The binder covered a largely helical patch on a carrier domain-containing protein from Actinomycetes, where exposed leucine and valine side chains lay among several acidic residues. The binder itself was an 89-residue minibinder that met this surface with its third and fourth helices.

Target sequence: MTTSASRTLTDTDFAALLHGVGLDRRRGPESWSTTFADLDLDSLARVELASRIKGRLGVEVEDRVTADSTPAEVLDLVNDLAGARAGLA

Starting binder: SINDDELTEAIIDLSRYVVKRFDLDISEDKIEELKEKIKELLKEGKKKRLEKLYKDFKDEVEKIKKSKKNPKKKADKLLRRLIRLIMNQ

Computed backbone of the complex, before any changes:
Amino acid sequence: MTTSASRTLTDTDFAALLHGVGLDRRRGPESWSTTFADLDLDSLARVELASRIKGRLGVEVEDRVTADSTPAEVLDLVNDLAGARAGLA
Amino acid sequence: SINDDELTEAIIDLSRYVVKRFDLDISEDKIEELKEKIKELLKEGKKKRLEKLYKDFKDEVEKIKKSKKNPKKKADKLLRRLIRLIMNQ
């Protein structure tokens, strides 16, 4: 009946993921409109972010996360895909 | 494109170079563990995945070599991230 696993990625969890893959601890959600390139998050950091998202939510985003993407765009994409997998139109 | 043995050697030689060049505290036992996992993944047909990770790893190492800011810390994070990514394939 009740599960302990989240099917969406909260802002709090996403902030922790970003810091976990190397985002400067002093940067918060105000930086989520800045590109990964400008946030100094390298290609392996972006791969690791996508891998952790896959592990938590089961959604594949690695090919969609580029140097020119922003964290806000990735969060929206992830939660849209998670909603589509759940069958919620 | 390179053959399986050449790809294995390329990833391992670059990893050892990074350990030595940036004086990292990553043991040879860990590098040998990485080598054995790479051979396993190649037998599983994951060569394209390894080629992508190698290209990204190589490119990021070159950026760190030119970096004036915390190259040892960056190299340590990068190599540990590569190892983690490969081990979790």

All structures and changes in binding described here were computed predictions, with nothing measured at the bench. Each round made a substitution in the best design so far and was compared with that design.

Round 1 made L82M in binder helix 4, where the leucine rested against target L44. The variant scored about level with the starting design, which was retained. Methionine met the same target residue, suggesting that either hydrophobic side chain could fill this space.

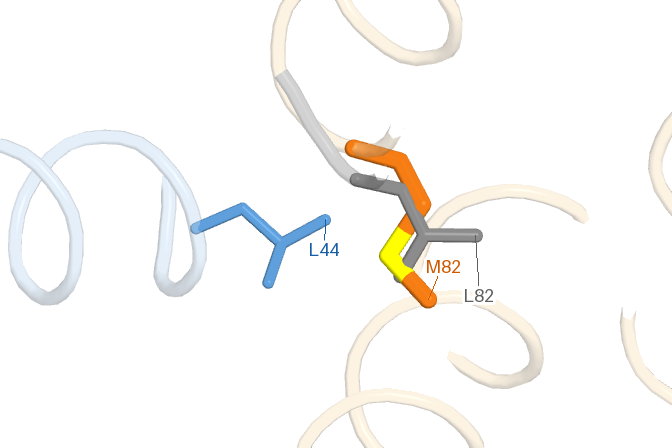
Binder L82M beside target L44, with the old side chain in gray, the new one in orange and target residues in blue. Throughout, dashed lines are the polar contacts of just the one model drawn; the description keeps to bonds found in a majority of the models.

In round 2, L85H replaced a helix 4 leucine that lay against target L44, V47 and E48. It scored below the starting design. The variant could not be placed reliably on the target, so its contacts were unknown. A polar ring was probably a poor match for the hydrophobic surface that leucine had covered.

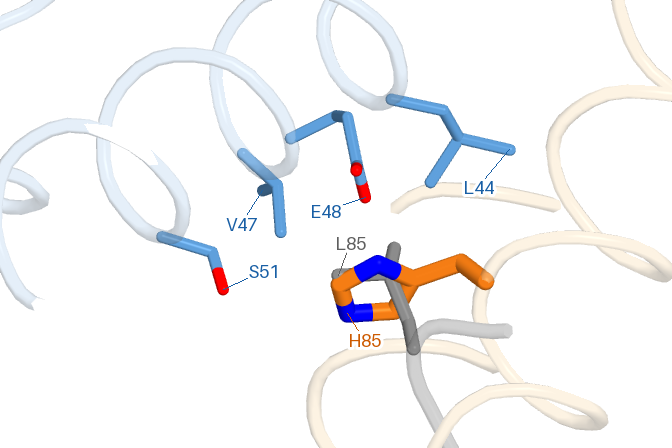
Binder L85H with target L44, V47, E48 and S51.

Round 3 tested E60H in binder helix 3. The glutamate hydrogen-bonded to the side chain and backbone of target S43, while lying against the similarly charged D42. Histidine scored far below the starting design and also gave no dependable pose. Any relief of charge repulsion was probably outweighed by losing the glutamate's hydrogen bonds.

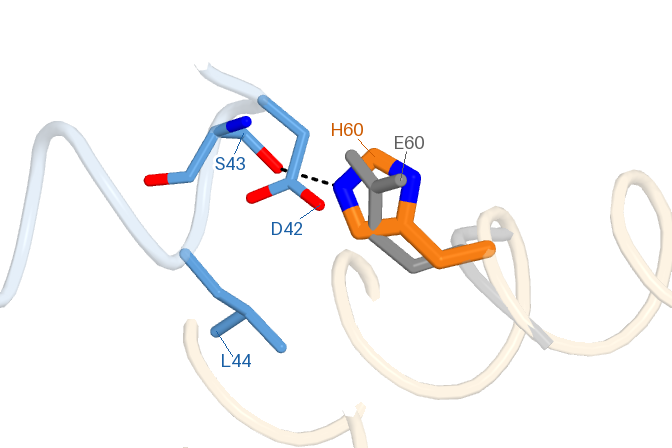
Binder E60H with target D42, S43 and L44.

The substitution in round 4, L78I, changed another helix 4 leucine in contact with target L44. The result scored below the starting design. Isoleucine still reached L44 and also touched target D42, so no lost contact explained the drop. Its branching close to the backbone may have suited the helix or the local packing less well.

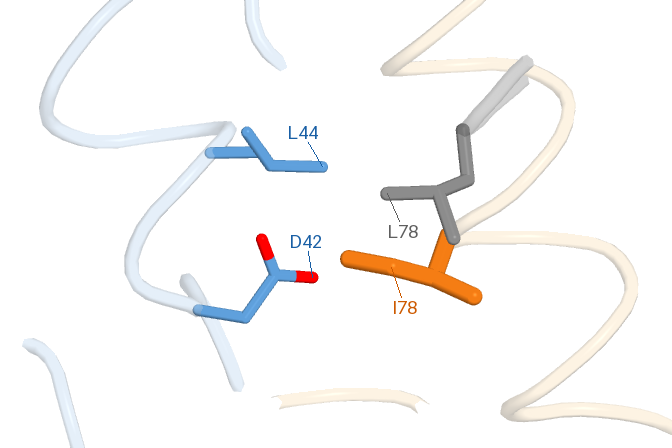
Binder L78I beside target D42 and L44.

Round 5 introduced I2N in binder helix 1, where isoleucine had no consistent contact with the target. This variant scored above the starting design and became the best design so far. Asparagine made no lasting contact either. Elsewhere, binder R84 settled against target E48, while binder R81 lost its salt bridge to E48 and its contact with target L44. These shifts did not clearly explain the gain, although an indirect effect of a polar residue near the start of the helix was possible.

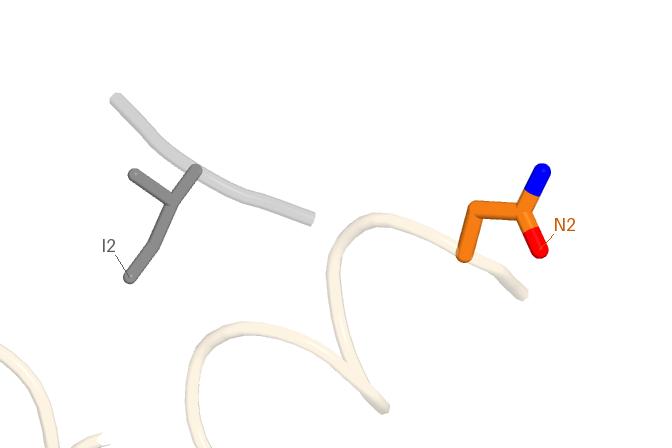
Binder I2N, with the old binder laid onto the new pose and no target residue near enough to be drawn.

With I2N carried forward, round 6 tried L85M at the binder leucine covering target L44, V47 and E48. It scored far below the best design so far. Methionine touched the same residues, but the surroundings shifted: binder R81 regained its contacts with L44 and E48, binder K52 leaned against target E62, and binder R84 no longer lay snugly against E48. The contacts alone did not account for so large a loss. Taken with L85H, the result suggested that leucine's shape mattered here as well as its hydrophobicity.

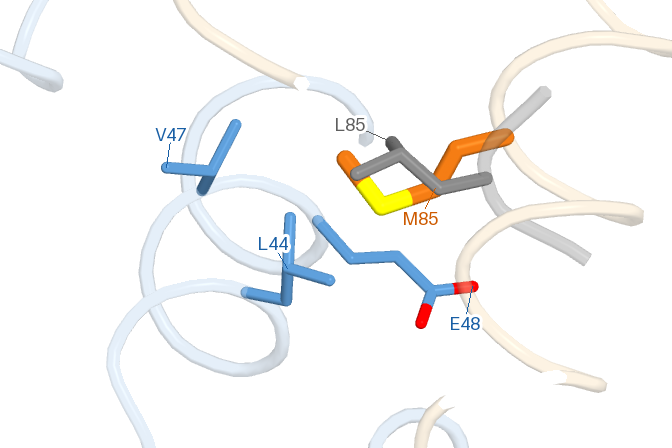
Binder L85M with target L44, V47 and E48.

Round 7 reversed a charge in binder helix 4 with R84E. The arginine lay along target E48 and formed a salt bridge with it, close to the positive target R52. The reversal scored far below the best design so far. Glutamate paired with R52 but now faced the like charge of E48, and binder R81 regained contact with target L44. Pairing with E48 appeared to be worth more than pairing with R52.

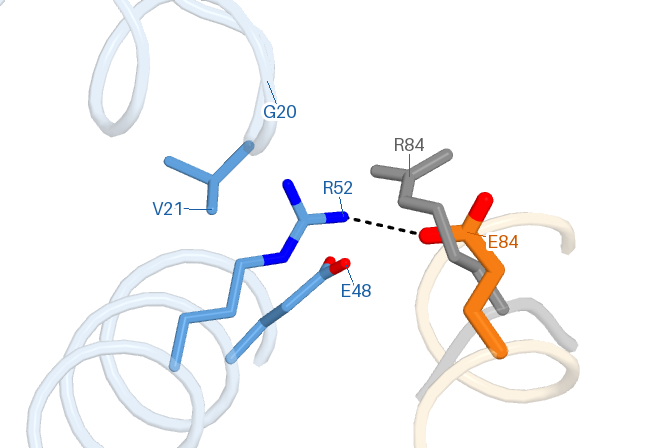
Binder R84E among target G20, V21, E48 and R52.

In round 8, D56K replaced a binder helix 3 aspartate that only grazed target S43, L44 and V47. Lysine scored above the best design so far and was kept, making I2N/D56K the new reference. Its side chain lay across L44 and V47, and binder K52 gained a salt bridge to target D63. The long hydrocarbon stem probably covered the hydrophobic patch better, while the positive charge may have suited the acidic surroundings.

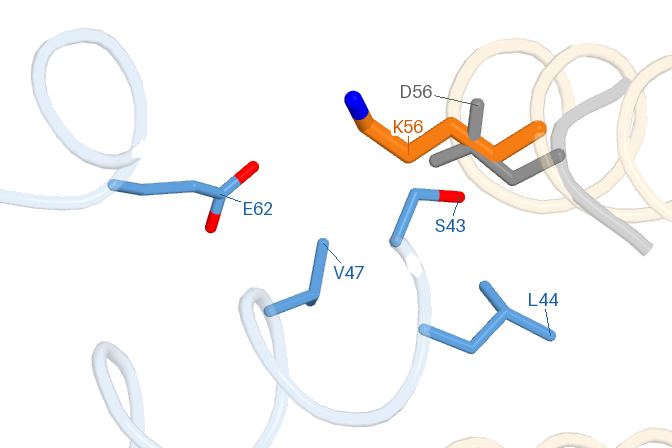
Binder D56K with target S43, L44, V47 and E62.

Round 9 made L78N at the binder leucine adjoining target L44. This scored below I2N/D56K. Asparagine made only glancing contact with target D42 and L44, and binder E60 lost its close packing with target S43. A shorter, polar side chain seemed unable to replace leucine's hydrophobic contact.

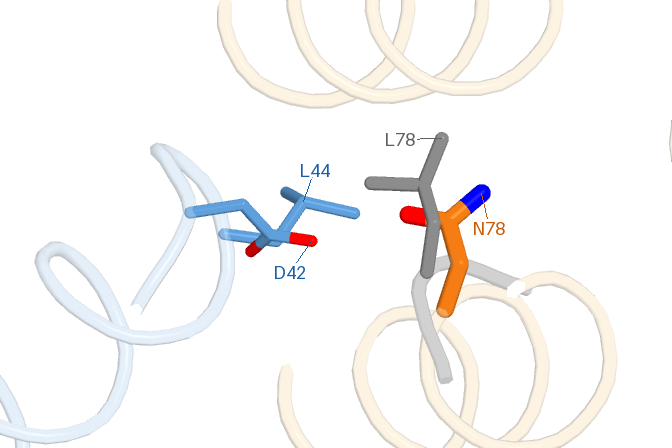
Binder L78N beside target D42 and L44.

E60S, in round 10, shortened the binder glutamate that sat against target D42 and S43 and hydrogen-bonded to the side chain and backbone of S43. The variant scored below the best design so far. Serine formed a hydrogen bond to D42 instead. Binder K56 came into contact with S43, and binder R81 gained a salt bridge to target E48 while losing its packing against D42. Serine was probably too short to reproduce the bonds to S43.

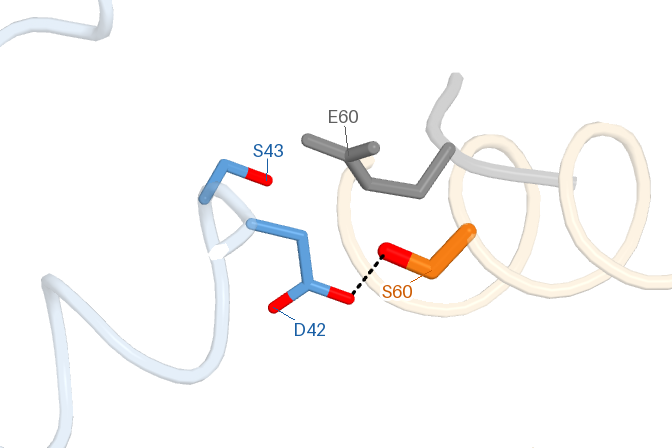
Binder E60S beside target D42 and S43.

Round 11 tested E60A, removing the same binder carboxylate from its place beside target D42 and S43. Alanine scored far below the best design so far. It merely brushed D42, and binder R81 shifted as it had with serine. The larger loss was consistent with a need for hydrogen bonding here, which serine partly met and an alanine side chain could not.

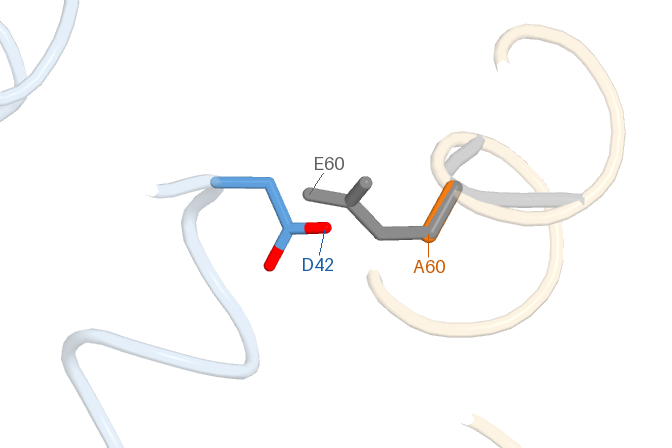
Binder E60A near target D42, with the old binder laid onto the new pose.

In round 12, L78G removed the binder side chain that leaned on target L44. The design scored far below I2N/D56K. Glycine scarcely reached L44, and binder E60 lost both its packing and its hydrogen bonds with target S43. Binder K56 bonded to S43 instead, and binder R81 lay against target E48 in a salt bridge. Glycine probably left a gap and loosened helix 4, disturbing the neighboring contacts.

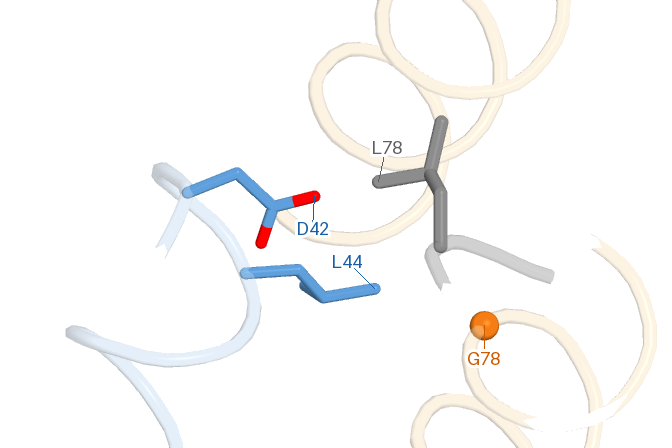
Binder L78G with target D42 and L44.

Round 13 brought R81Y to binder helix 4. The arginine hydrogen-bonded to the backbone of target V21, formed a salt bridge with D42 and rested against D42 and A45. With tyrosine, the design scored far below the best design so far. The ring touched target V21 and E48 but kept neither the hydrogen bond nor the salt bridge. A neutral, rigid side chain apparently could not link these target residues as arginine had.

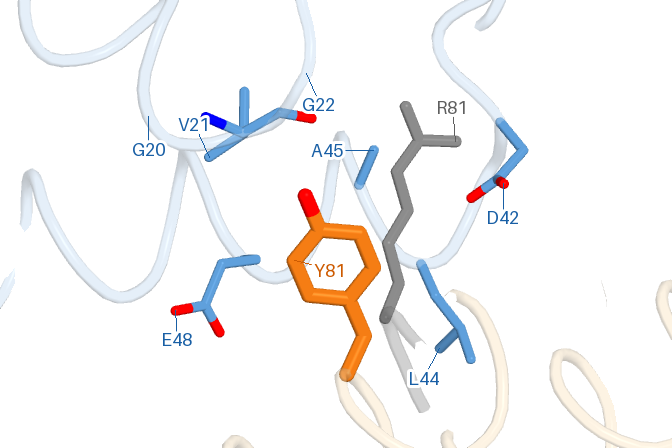
Binder R81Y among target residues including V21, D42, A45 and E48.

Round 14 made K56A, trimming the binder lysine that spanned target L44 and V47. It scored below the best design so far. Alanine retained contact with L44 but lost V47. Like the earlier comparison with aspartate, this pointed to a benefit from lysine's reach or charge, without separating the two.

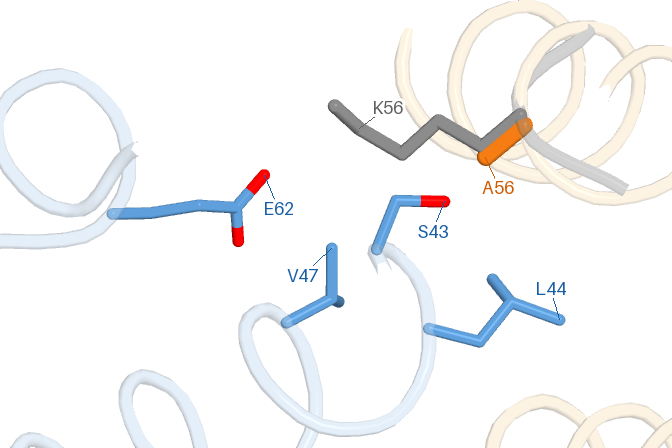
Binder K56A with target S43, L44, V47 and E62.

In round 15, R84D replaced the binder arginine that paired with target E48 near R52. Aspartate scored below the best design so far and held no consistent contact with the target. Both acidic substitutions at this position had removed the E48 salt bridge, a likely shared cause of their losses. The shorter aspartate may have escaped some of the repulsion that glutamate met, although the two were tested in different backgrounds.

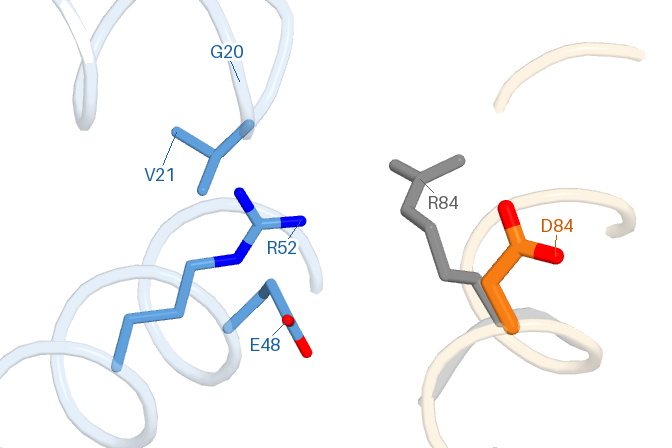
Binder R84D with target G20, V21, E48 and R52.

Round 16 tested L53N in binder helix 3, where leucine only skimmed target L44 and V47. The substitution scored below the best design so far. Asparagine approached the same residues just as lightly, so the contacts offered no explanation. The leucine may have supported the binder's own helix packing or helped keep water from the hydrophobic patch.

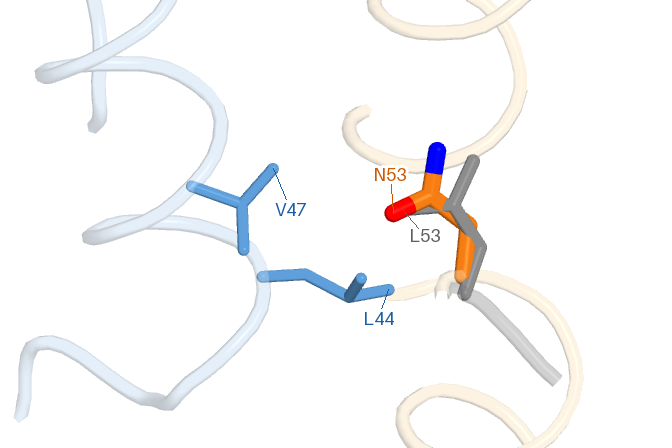
Binder L53N near target L44 and V47.

The best design overall was I2N/D56K. It scored far above the starting design in predicted binding, and its interface was modelled with confidence.

Final binder: SNNDDELTEAIIDLSRYVVKRFDLDISEDKIEELKEKIKELLKEGKKKRLEKLYKKFKDEVEKIKKSKKNPKKKADKLLRRLIRLIMNQ

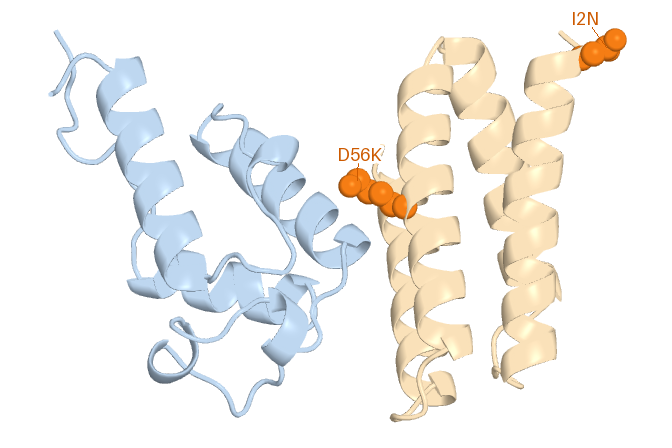
The whole final complex, with the target in pale blue, the binder in pale orange and the side chains changed by I2N/D56K as orange spheres.

The predictions favored a binder that surrounded target L44 and V47 with nonpolar surface. Leucine was preferred at binder positions 78 and 85, even over the hydrophobic alternatives tried, whereas position 82 accepted leucine or methionine. Binder F57 also touched L44 but was never varied. Lysine did best at binder position 56 and leucine outscored asparagine at 53. Away from the interface, asparagine was favored over isoleucine at binder position 2, for reasons that remained unclear.

Around that hydrophobic center, the predictions favored long, charged binder side chains: glutamate at 60 to hydrogen-bond with target S43, arginine at 81 to reach target D42 and the V21 backbone, and arginine at 84 to pair with target E48. Binder R49 and K52, also never varied, formed salt bridges with target E62, and K52 reached D63 as well. The changes to avoid in the binder, by these predictions, were small, polar or differently shaped replacements for L78 and L85, acidic residues at 56 and 84, tyrosine at 81, and any loss of the hydrogen bonds from E60 to target S43.